# A nanobody against a SnoaL-like protein, swap by swap

The surface covered by this nanobody lay on a SnoaL-like protein from Promicromonosporaceae. It took in two helical stretches, their neighbouring loops and a patch of strand, mixing hydrophobic side chains with charged ones.

Target sequence: MTTTRLSAHDLIDGWGRLWNGELGLAPWLVTDDFTIRFGNPALAADADALRGPEALAEFIGAFRAGRDGLRYATTVERSGPGHAVCVWRADDDAAGVRVGGIDVFDLGDDGRAAHVWSVTAGRPLA

Starting nanobody: QVQLVESGGGLVQAGGSLRLSCTASGYSIRFLDMAWYRQAPGKERELVAAIDVVGDINYADSVKGRFTISRDNTKNTVSLQMDSLKPEDTAVYYCNAEGDLYGTGKPEEFWGQGTQVTVSS

Predicted starting complex, target first:
């Protein structure tokens, strides 16, 4: 049986779609033991206990509640053995939000994310 | 958009109790610091109680031991149990939510319309 490894490009593309509300993608993008750390303390209390794709999808859904206009886009991507990095931006004209950030992905054997460090900047970086 | 709606205010005798409730719609309060403020006629609005996203609680000195704040993130509700009420507790009580969800240093802030609490002798 042949198992196709998820490419870093497809992971990062799917990650953007996931944060844009395609919550069903989570099990295809992150490992069953997935964890995430946010630099923003407002998110950290809830997210530090988060484990796996179902919890991630629920978290993102709650985060997006009341933010219908919120849109994420990837602006830069890089990868190497066992890791990937994206530079992203998020915009919400109704809320006056224009931010950016960097996510670092620690990858499992099949190319899904096992861990993510996510840092938000107060402006787009690219 | 988010709206905060207070309930549970009213007229009560000194020594009595009331429970205020604030329900949010739109935004999830799990990412927000929640607080109760009050404002009596002719006075400045003042903090009564606050509960942050990790559950750390702070009370104004004038209400310690008498008031209890709590949050229920699954019902999107914050409550203020007010016991041993005194006439000086008479005020409009406001629900407040605040959070810097994007880490910009500029938090989003939301206020309810307020609910009147009147404590008679």
């Amino acid at each position: 049986m042949t198992t196709t490894r998820l490419s870093a490009h497809d992971l990062i593309d799917g990650w953007g779609r996931l944060w844009n509300g395609e919550l069903g993608l989570a099990p295809w993008l992150v490992t069953d033991d997935f964890t995430i750390r946010f630099g923003n303390p407002a998110l950290a209390a809830d997210a530090d206990a988060l484990r796996g794709p179902e919890a991630l999808a629920e978290f993102i859904g709650a985060f997006r509640a009341g933010r219908d206009g919120l849109r994420y886009a990837t602006t830069v991507e890089r990868s190497g053995p066992g890791h990937a990095v994206c530079v992203w931006r998020a915009d919400d004209d109704a809320a006056g939000v224009r931010v950016g950030g960097i996510d670092v992905f620690d990858l499992g054997d099949d190319g899904r994310a096992a861990h993510v460090w996510s840092v938000t900047a107060g402006r787009p970086l690219a | 958009q988010v709206q905060l709606v207070e309930s549970g205010g009213g007229l009560v005798q000194a020594g009595g109790s009331l429970r205020l409730s604030c329900t949010a719609s739109g935004y999830s309060i799990r990412f927000l610091d929640m607080a109760w403020y009050r404002q009596a006629p002719g006075k400045e609005r003042e903090l009564v109680a606050a509960i942050d996203v990790v559950g750390d609680i702070n009370y104004a000195d004038s209400v310690k031991g008498r008031f209890t704040i709590s949050r229920d993130n699954t019902k999107n509700t914050v409550s203020l149990q007010m016991d041993s009420l005194k006439p000086e507790d008479t005020a409009v009580y406001y629900c407040n939510a605040e959070g810097d969800l994007y880490g910009t240093g500029k938090p989003e802030e939301f206020w309810g319309q307020g609910t009147q609490v009147t404590v008679s002798s």

Residues are numbered sequentially along each chain, not by an antibody scheme. Every structure and effect described here was computed, and none was measured.

At the start, the binder's CDR1 loop set Phe31 against the target's Leu43, Phe59, Ala62 and Phe63, while Arg30 formed salt bridges with the target's Asp46 and Glu58. CDR2 touched the target's Ala45, and CDR3 ran from the target's Asn40 to its strands. Each mutant was compared with the parent sequence, meaning the best design up to that point.

## 1. p.Tyr27Asn/p.Glu108Lys

This mutant was predicted to impair binding. In CDR1, Tyr27 had rested against the target's Gly66 and Arg67, whereas the smaller asparagine only grazed Ala65 and Arg67. Position 108 in CDR3 made no steady contact with either charge. Losing the broad ring was the likelier cause, though the swaps were not separated.

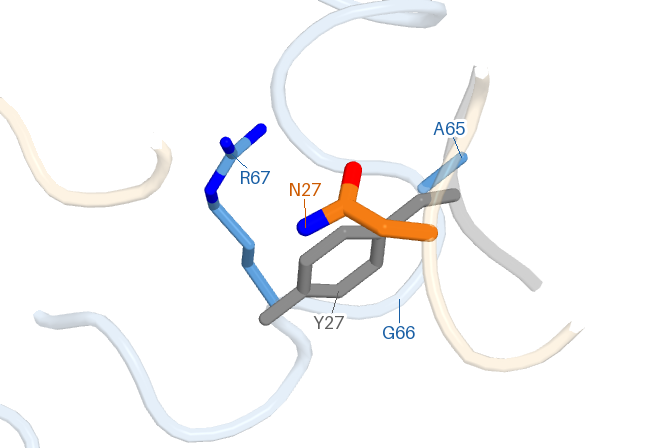
The p.Tyr27Asn swap beside target Ala65, Gly66 and Arg67, with the old side chain gray, the new one orange and target residues blue. These views use one predicted model apiece and draw its polar contacts as dashes; some don't hold up in repeat predictions, and the text doesn't count them.

## 2. p.Gly26Met/p.Val54Ala/p.Leu101Ile

Computed binding went up. Gly26 had only brushed the target, but Met26 lay against the target's Gly66 and formed a backbone-to-backbone hydrogen bond with it. In CDR2, Ala54 largely let go of the target's Ala45, and neighbouring Val53 took up that contact. Ile101 in CDR3 kept leucine's backbone hydrogen bond to the target's Asn40 and its contacts with Phe63 and Arg67, but lost Leu43. The binder's Tyr102 also gained packing with target Arg67 and left Val99.

Better anchoring of CDR1 was one plausible explanation. All three swaps entered the parent sequence.

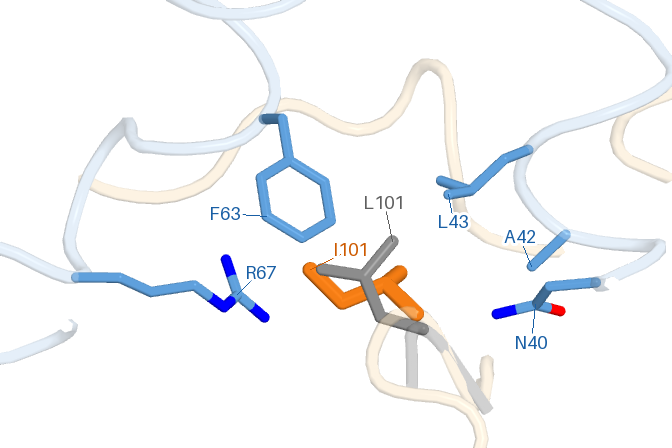
The p.Leu101Ile swap among target Asn40, Leu43, Phe63 and Arg67.

## 3. p.Phe31Gln/p.Gly103Asp

The calculation strongly disfavored this pair and could not place the binder reliably. Phe31 had occupied the hydrophobic patch around the target's Leu43, Phe59 and Phe63, a poor setting for glutamine's polar amide. Gly103 in CDR3 had skimmed the target's Asn40 and residues 120 to 122, where a charged side chain may not have fitted. Either swap could have been responsible.

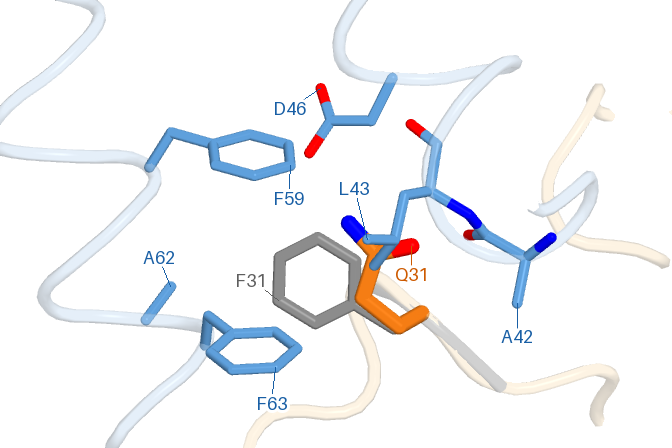
The p.Phe31Gln swap, laid onto the parent's pose, near target Leu43, Phe59, Ala62 and Phe63.

## 4. p.Tyr27Asn/p.Arg30Thr

Computed binding fell sharply, and no dependable complex emerged. In the parent, Arg30 paired with the target's Asp46 and lay along Phe59 and Ala62. Threonine had neither the charge nor the reach to do the same. Since Asn27 had still allowed a pose in mutant 1, the arginine's removal probably added to the damage, although the parents differed.

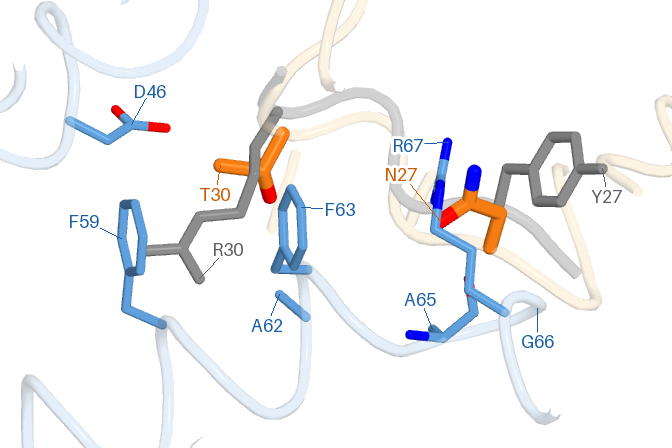
The p.Tyr27Asn and p.Arg30Thr swaps with target Asp46, Phe59, Ala62, Gly66 and Arg67.

## 5. p.Ser28Asp/p.Tyr102Ser

These swaps were predicted to impair binding severely, leaving the binder's placement uncertain. Ser28 in CDR1 had touched only the target's Ala62. Tyr102 had hydrogen-bonded to the target's Arg67 and nestled against Arg67, Leu70 and Val97. Serine retained a hydroxyl but had no ring to span that partly hydrophobic site, making it the stronger suspect.

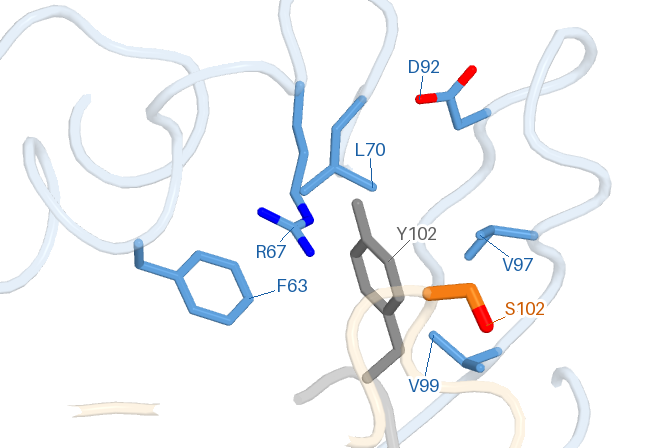
The p.Tyr102Ser swap, laid onto the parent's pose, near target Arg67, Leu70, Val97 and Val99.

## 6. p.Arg30Glu/p.Tyr102Thr

Computed binding dropped steeply, with no trustworthy pose. Glutamate at binder position 30 would have faced the target's Asp46 with a like charge, replacing attraction with repulsion. Threonine at 102 was presumably too short to cover the target's Leu70 and Val97. With both sites altered, the loss could not be apportioned.

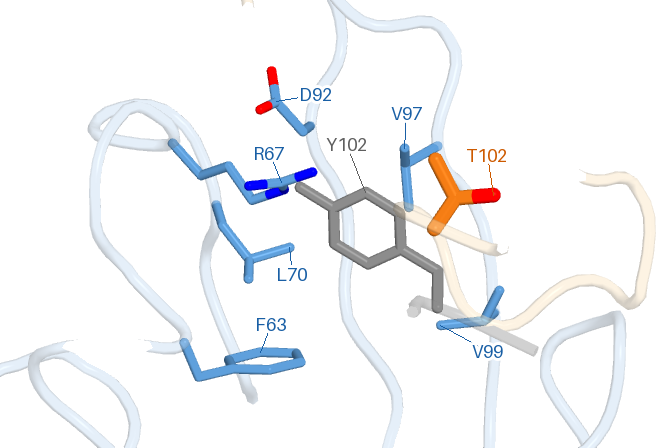
The p.Tyr102Thr swap, laid onto the parent's pose, near target Arg67, Leu70 and Val97.

## 7. p.Ala54Val/p.Ile101Tyr/p.Glu108Gln

This combination was heavily disfavored by the calculation. Val54 regained the target's Ala45, and Tyr101 kept isoleucine's contacts while adding hydrogen bonds to the target's Arg67 and Phe63 backbone. However, Glu108 had formed a salt bridge with target Arg67 in this parent, and neutral glutamine scarcely reached it. The binder's Met26 and Tyr27 also lost their packing against target Gly66.

The bulkier Tyr101 may have displaced CDR1, or the lost charge pair may have mattered more. Extra hydrogen bonds did not guarantee a better prediction.

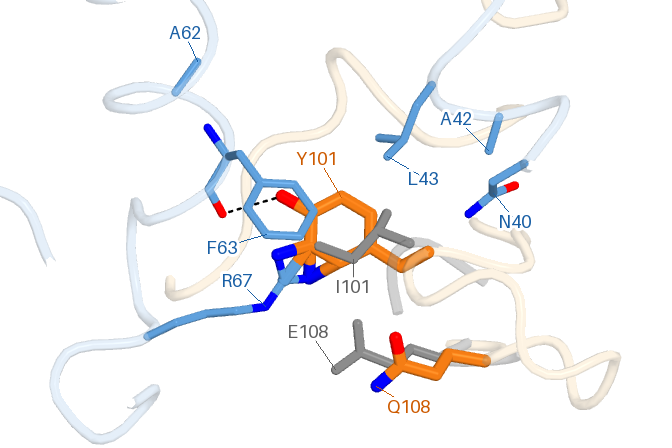
The p.Ile101Tyr and p.Glu108Gln swaps around target Asn40, Phe63 and Arg67.

## 8. p.Leu32Tyr/p.Glu98Arg

The calculation favored this mutant. Leu32 in CDR1 had made no steady target contact, whereas tyrosine reached the target's Arg67 with a hydrogen bond. Position 98 in CDR3 stayed without a steady contact despite its charge reversal. The new bond offered the simplest explanation, but an indirect effect of Arg98 remained possible. Both swaps were carried forward.

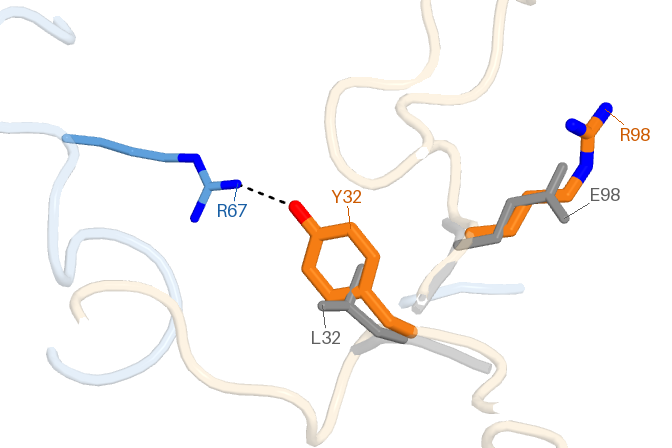
The p.Leu32Tyr and p.Glu98Arg swaps shown with target Arg67.

## 9. p.Tyr27Leu/p.Phe31Met/p.Asp100Arg

Binding was predicted to be greatly impaired, and no convincing arrangement was found. Leucine and methionine preserved hydrophobic character in CDR1, but not the flat rings that had met the target's Gly66 loop and Phe63 patch. Asp100 in CDR3 had made a backbone hydrogen bond to the target's Asn40. Arginine could in principle do likewise, but its size and opposite charge may have unsettled the loop.

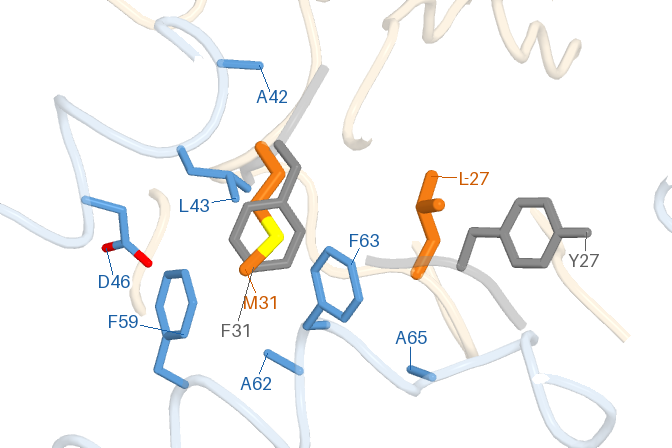
The p.Phe31Met and p.Tyr27Leu swaps near target Leu43, Phe59, Phe63 and Ala65.

## 10. p.Met26His/p.Tyr27Trp/p.Arg30Ile

Computed binding went down. His26 preserved the backbone bond to the target's Gly66 but lost methionine's packing. Trp27 only grazed the target's Ala65, suggesting that aromatic character alone did not reproduce tyrosine's fit. Ile30 stayed loosely near the target's Asp46 and Ala62, without the salt bridges that Arg30 had made to Asp46 and Glu58 in this parent.

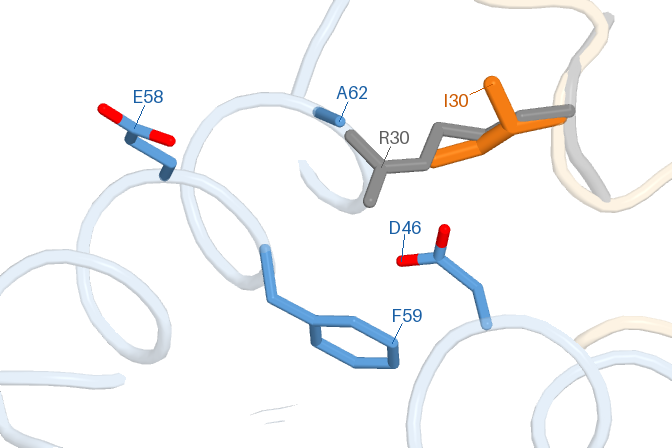
The p.Arg30Ile swap facing target Asp46, Glu58, Phe59 and Ala62.

## 11. p.Met26Asp/p.Tyr27Asn/p.Val53Lys

These swaps were disfavored by the calculation. Asp26 likewise kept the backbone bond to target Gly66 while giving up the packing. Asn27 hydrogen-bonded to the backbone of target Ala65 but no longer covered Gly66 and Arg67. Lys53 touched the target's Ala42 instead of Ala45. Small polar side chains seemed a poor trade for broad contact along the target's loop.

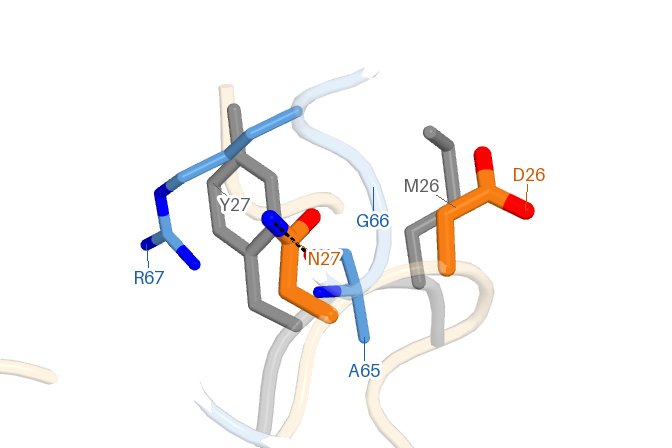
The p.Tyr27Asn and p.Met26Asp swaps beside target Ala65, Gly66 and Arg67.

## 12. p.Ser28Asp/p.Thr104Asn

This pair was predicted to improve binding. Asp28 touched the target's Ala62, as serine had. In CDR3, Asn104 kept threonine's contact with the target's Val99 and also reached Gly122, while the binder's Arg30 settled more closely against target Asp46. These modest changes did not reveal which swap helped, and both joined the parent sequence. The tolerance of Asp28 here further implicated p.Tyr102Ser in mutant 5.

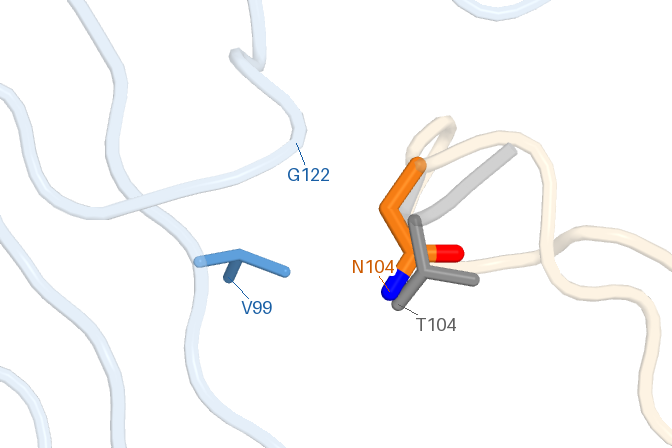
The p.Thr104Asn swap beside target Val99 and Gly122.

## 13. p.Tyr27Leu/p.Tyr102Lys

Computed binding plunged, and the binder had no reliable placement. Both tyrosines had lain against the target's Arg67, and Tyr102 had also met Phe63, Leu70 and Val97. Lysine would have brought a positive charge beside that arginine and into hydrophobic surroundings, probably compounding the loss of the rings.

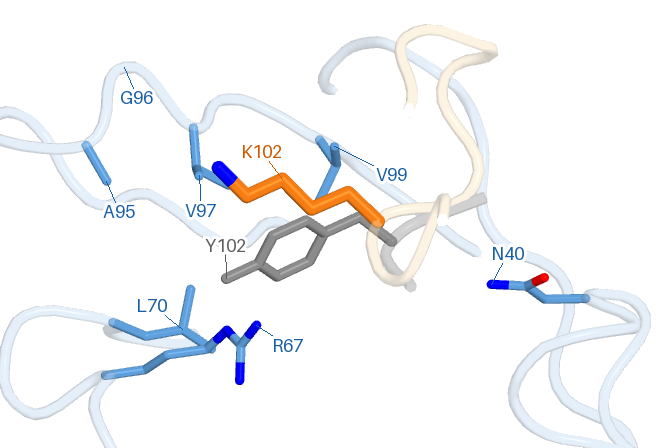
The p.Tyr102Lys swap, laid onto the parent's pose, near target Arg67, Leu70, Val97 and Val99.

## 14. p.Tyr27Gln/p.Asp28Glu/p.Tyr102Ile

The mutant was predicted to impair binding. Gln27 only brushed the target's loop from Ala65 to Arg67, while Glu28 maintained the contact with target Ala62. Ile102 touched the target's Arg67 and Val99, but lost Phe63, Leu70, Val97 and the hydrogen bond. Unlike the mutants with serine, threonine or lysine there, this one kept a pose, hinting that hydrophobic bulk supplied part of what tyrosine offered.

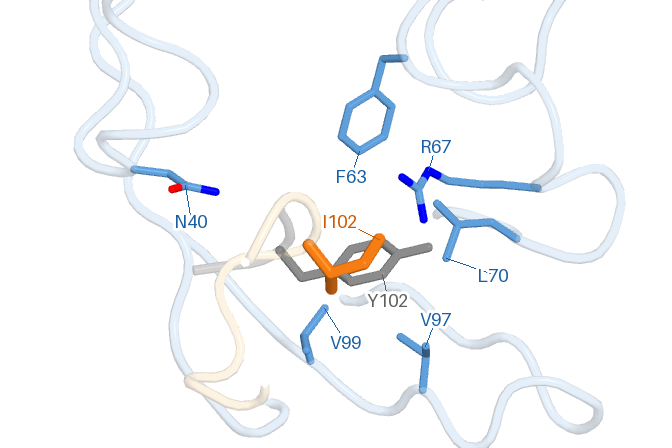
The p.Tyr102Ile swap among target Phe63, Arg67, Leu70, Val97 and Val99.

## 15. p.Tyr27Gln/p.Asp100Phe

The calculation disfavored this pair by a wide margin. Gln27 again made only glancing contact, here with the target's Ala65 and Gly66. Phe100 retained the backbone hydrogen bond to target Asn40. The larger drop than in mutant 14 cast suspicion on replacing Asp100, but the contacts did not explain it.

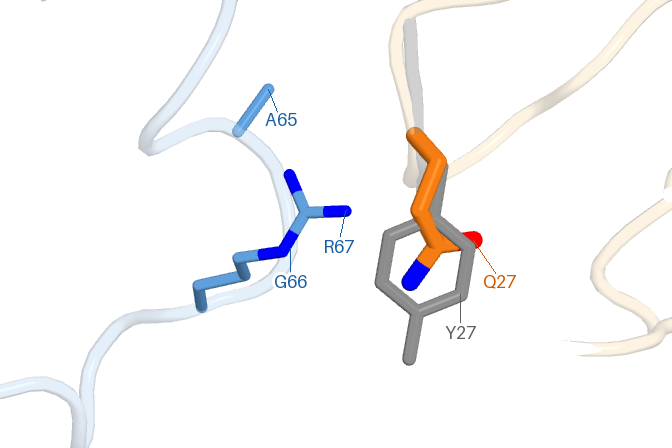
The p.Tyr27Gln swap beside target Ala65, Gly66 and Arg67.

## What the predictions favored

The best design was mutant 12, which carried p.Gly26Met/p.Ser28Asp/p.Leu32Tyr/p.Val54Ala/p.Glu98Arg/p.Leu101Ile/p.Thr104Asn relative to the start. Its interface was modelled with confidence, and its predicted binding was far better than the starting nanobody's.

Final sequence: QVQLVESGGGLVQAGGSLRLSCTASMYDIRFYDMAWYRQAPGKERELVAAIDVAGDINYADSVKGRFTISRDNTKNTVSLQMDSLKPEDTAVYYCNARGDIYGNGKPEEFWGQGTQVTVSS

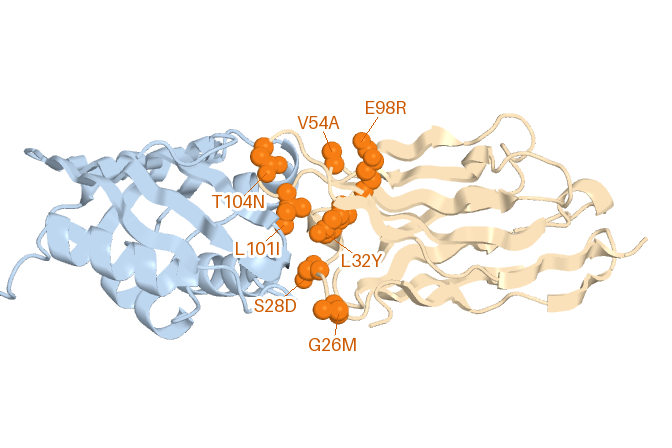
The final complex, with the target pale blue, the binder pale orange and side chains that differ from the start as orange spheres.

No swap was tested alone, so these preferences remained inferences. The predictions favored a binder with Phe31 on the target's hydrophobic helical patch, a long, positive Arg30 beside target Asp46 and Glu58, and Tyr102 spanning target Phe63, Arg67, Leu70 and Val97. The target's Arg67 was a hub, also met by the binder's Tyr27 ring, Tyr32 hydrogen bond, hydrophobic Ile101 and acidic Glu108. Backbone bonds ran from binder Met26 to target Gly66, and from binder Asp100 and Ile101 to target Asn40.

Gains came with swaps around this core, including those at binder positions 26, 32 and 104. Every mutant that replaced Tyr27, Arg30, Phe31, Asp100 or Tyr102 was disfavored. The predictions argued against shrinking those aromatic side chains, putting polar groups on the hydrophobic patches, or facing the target's Asp46 or Arg67 with a like charge.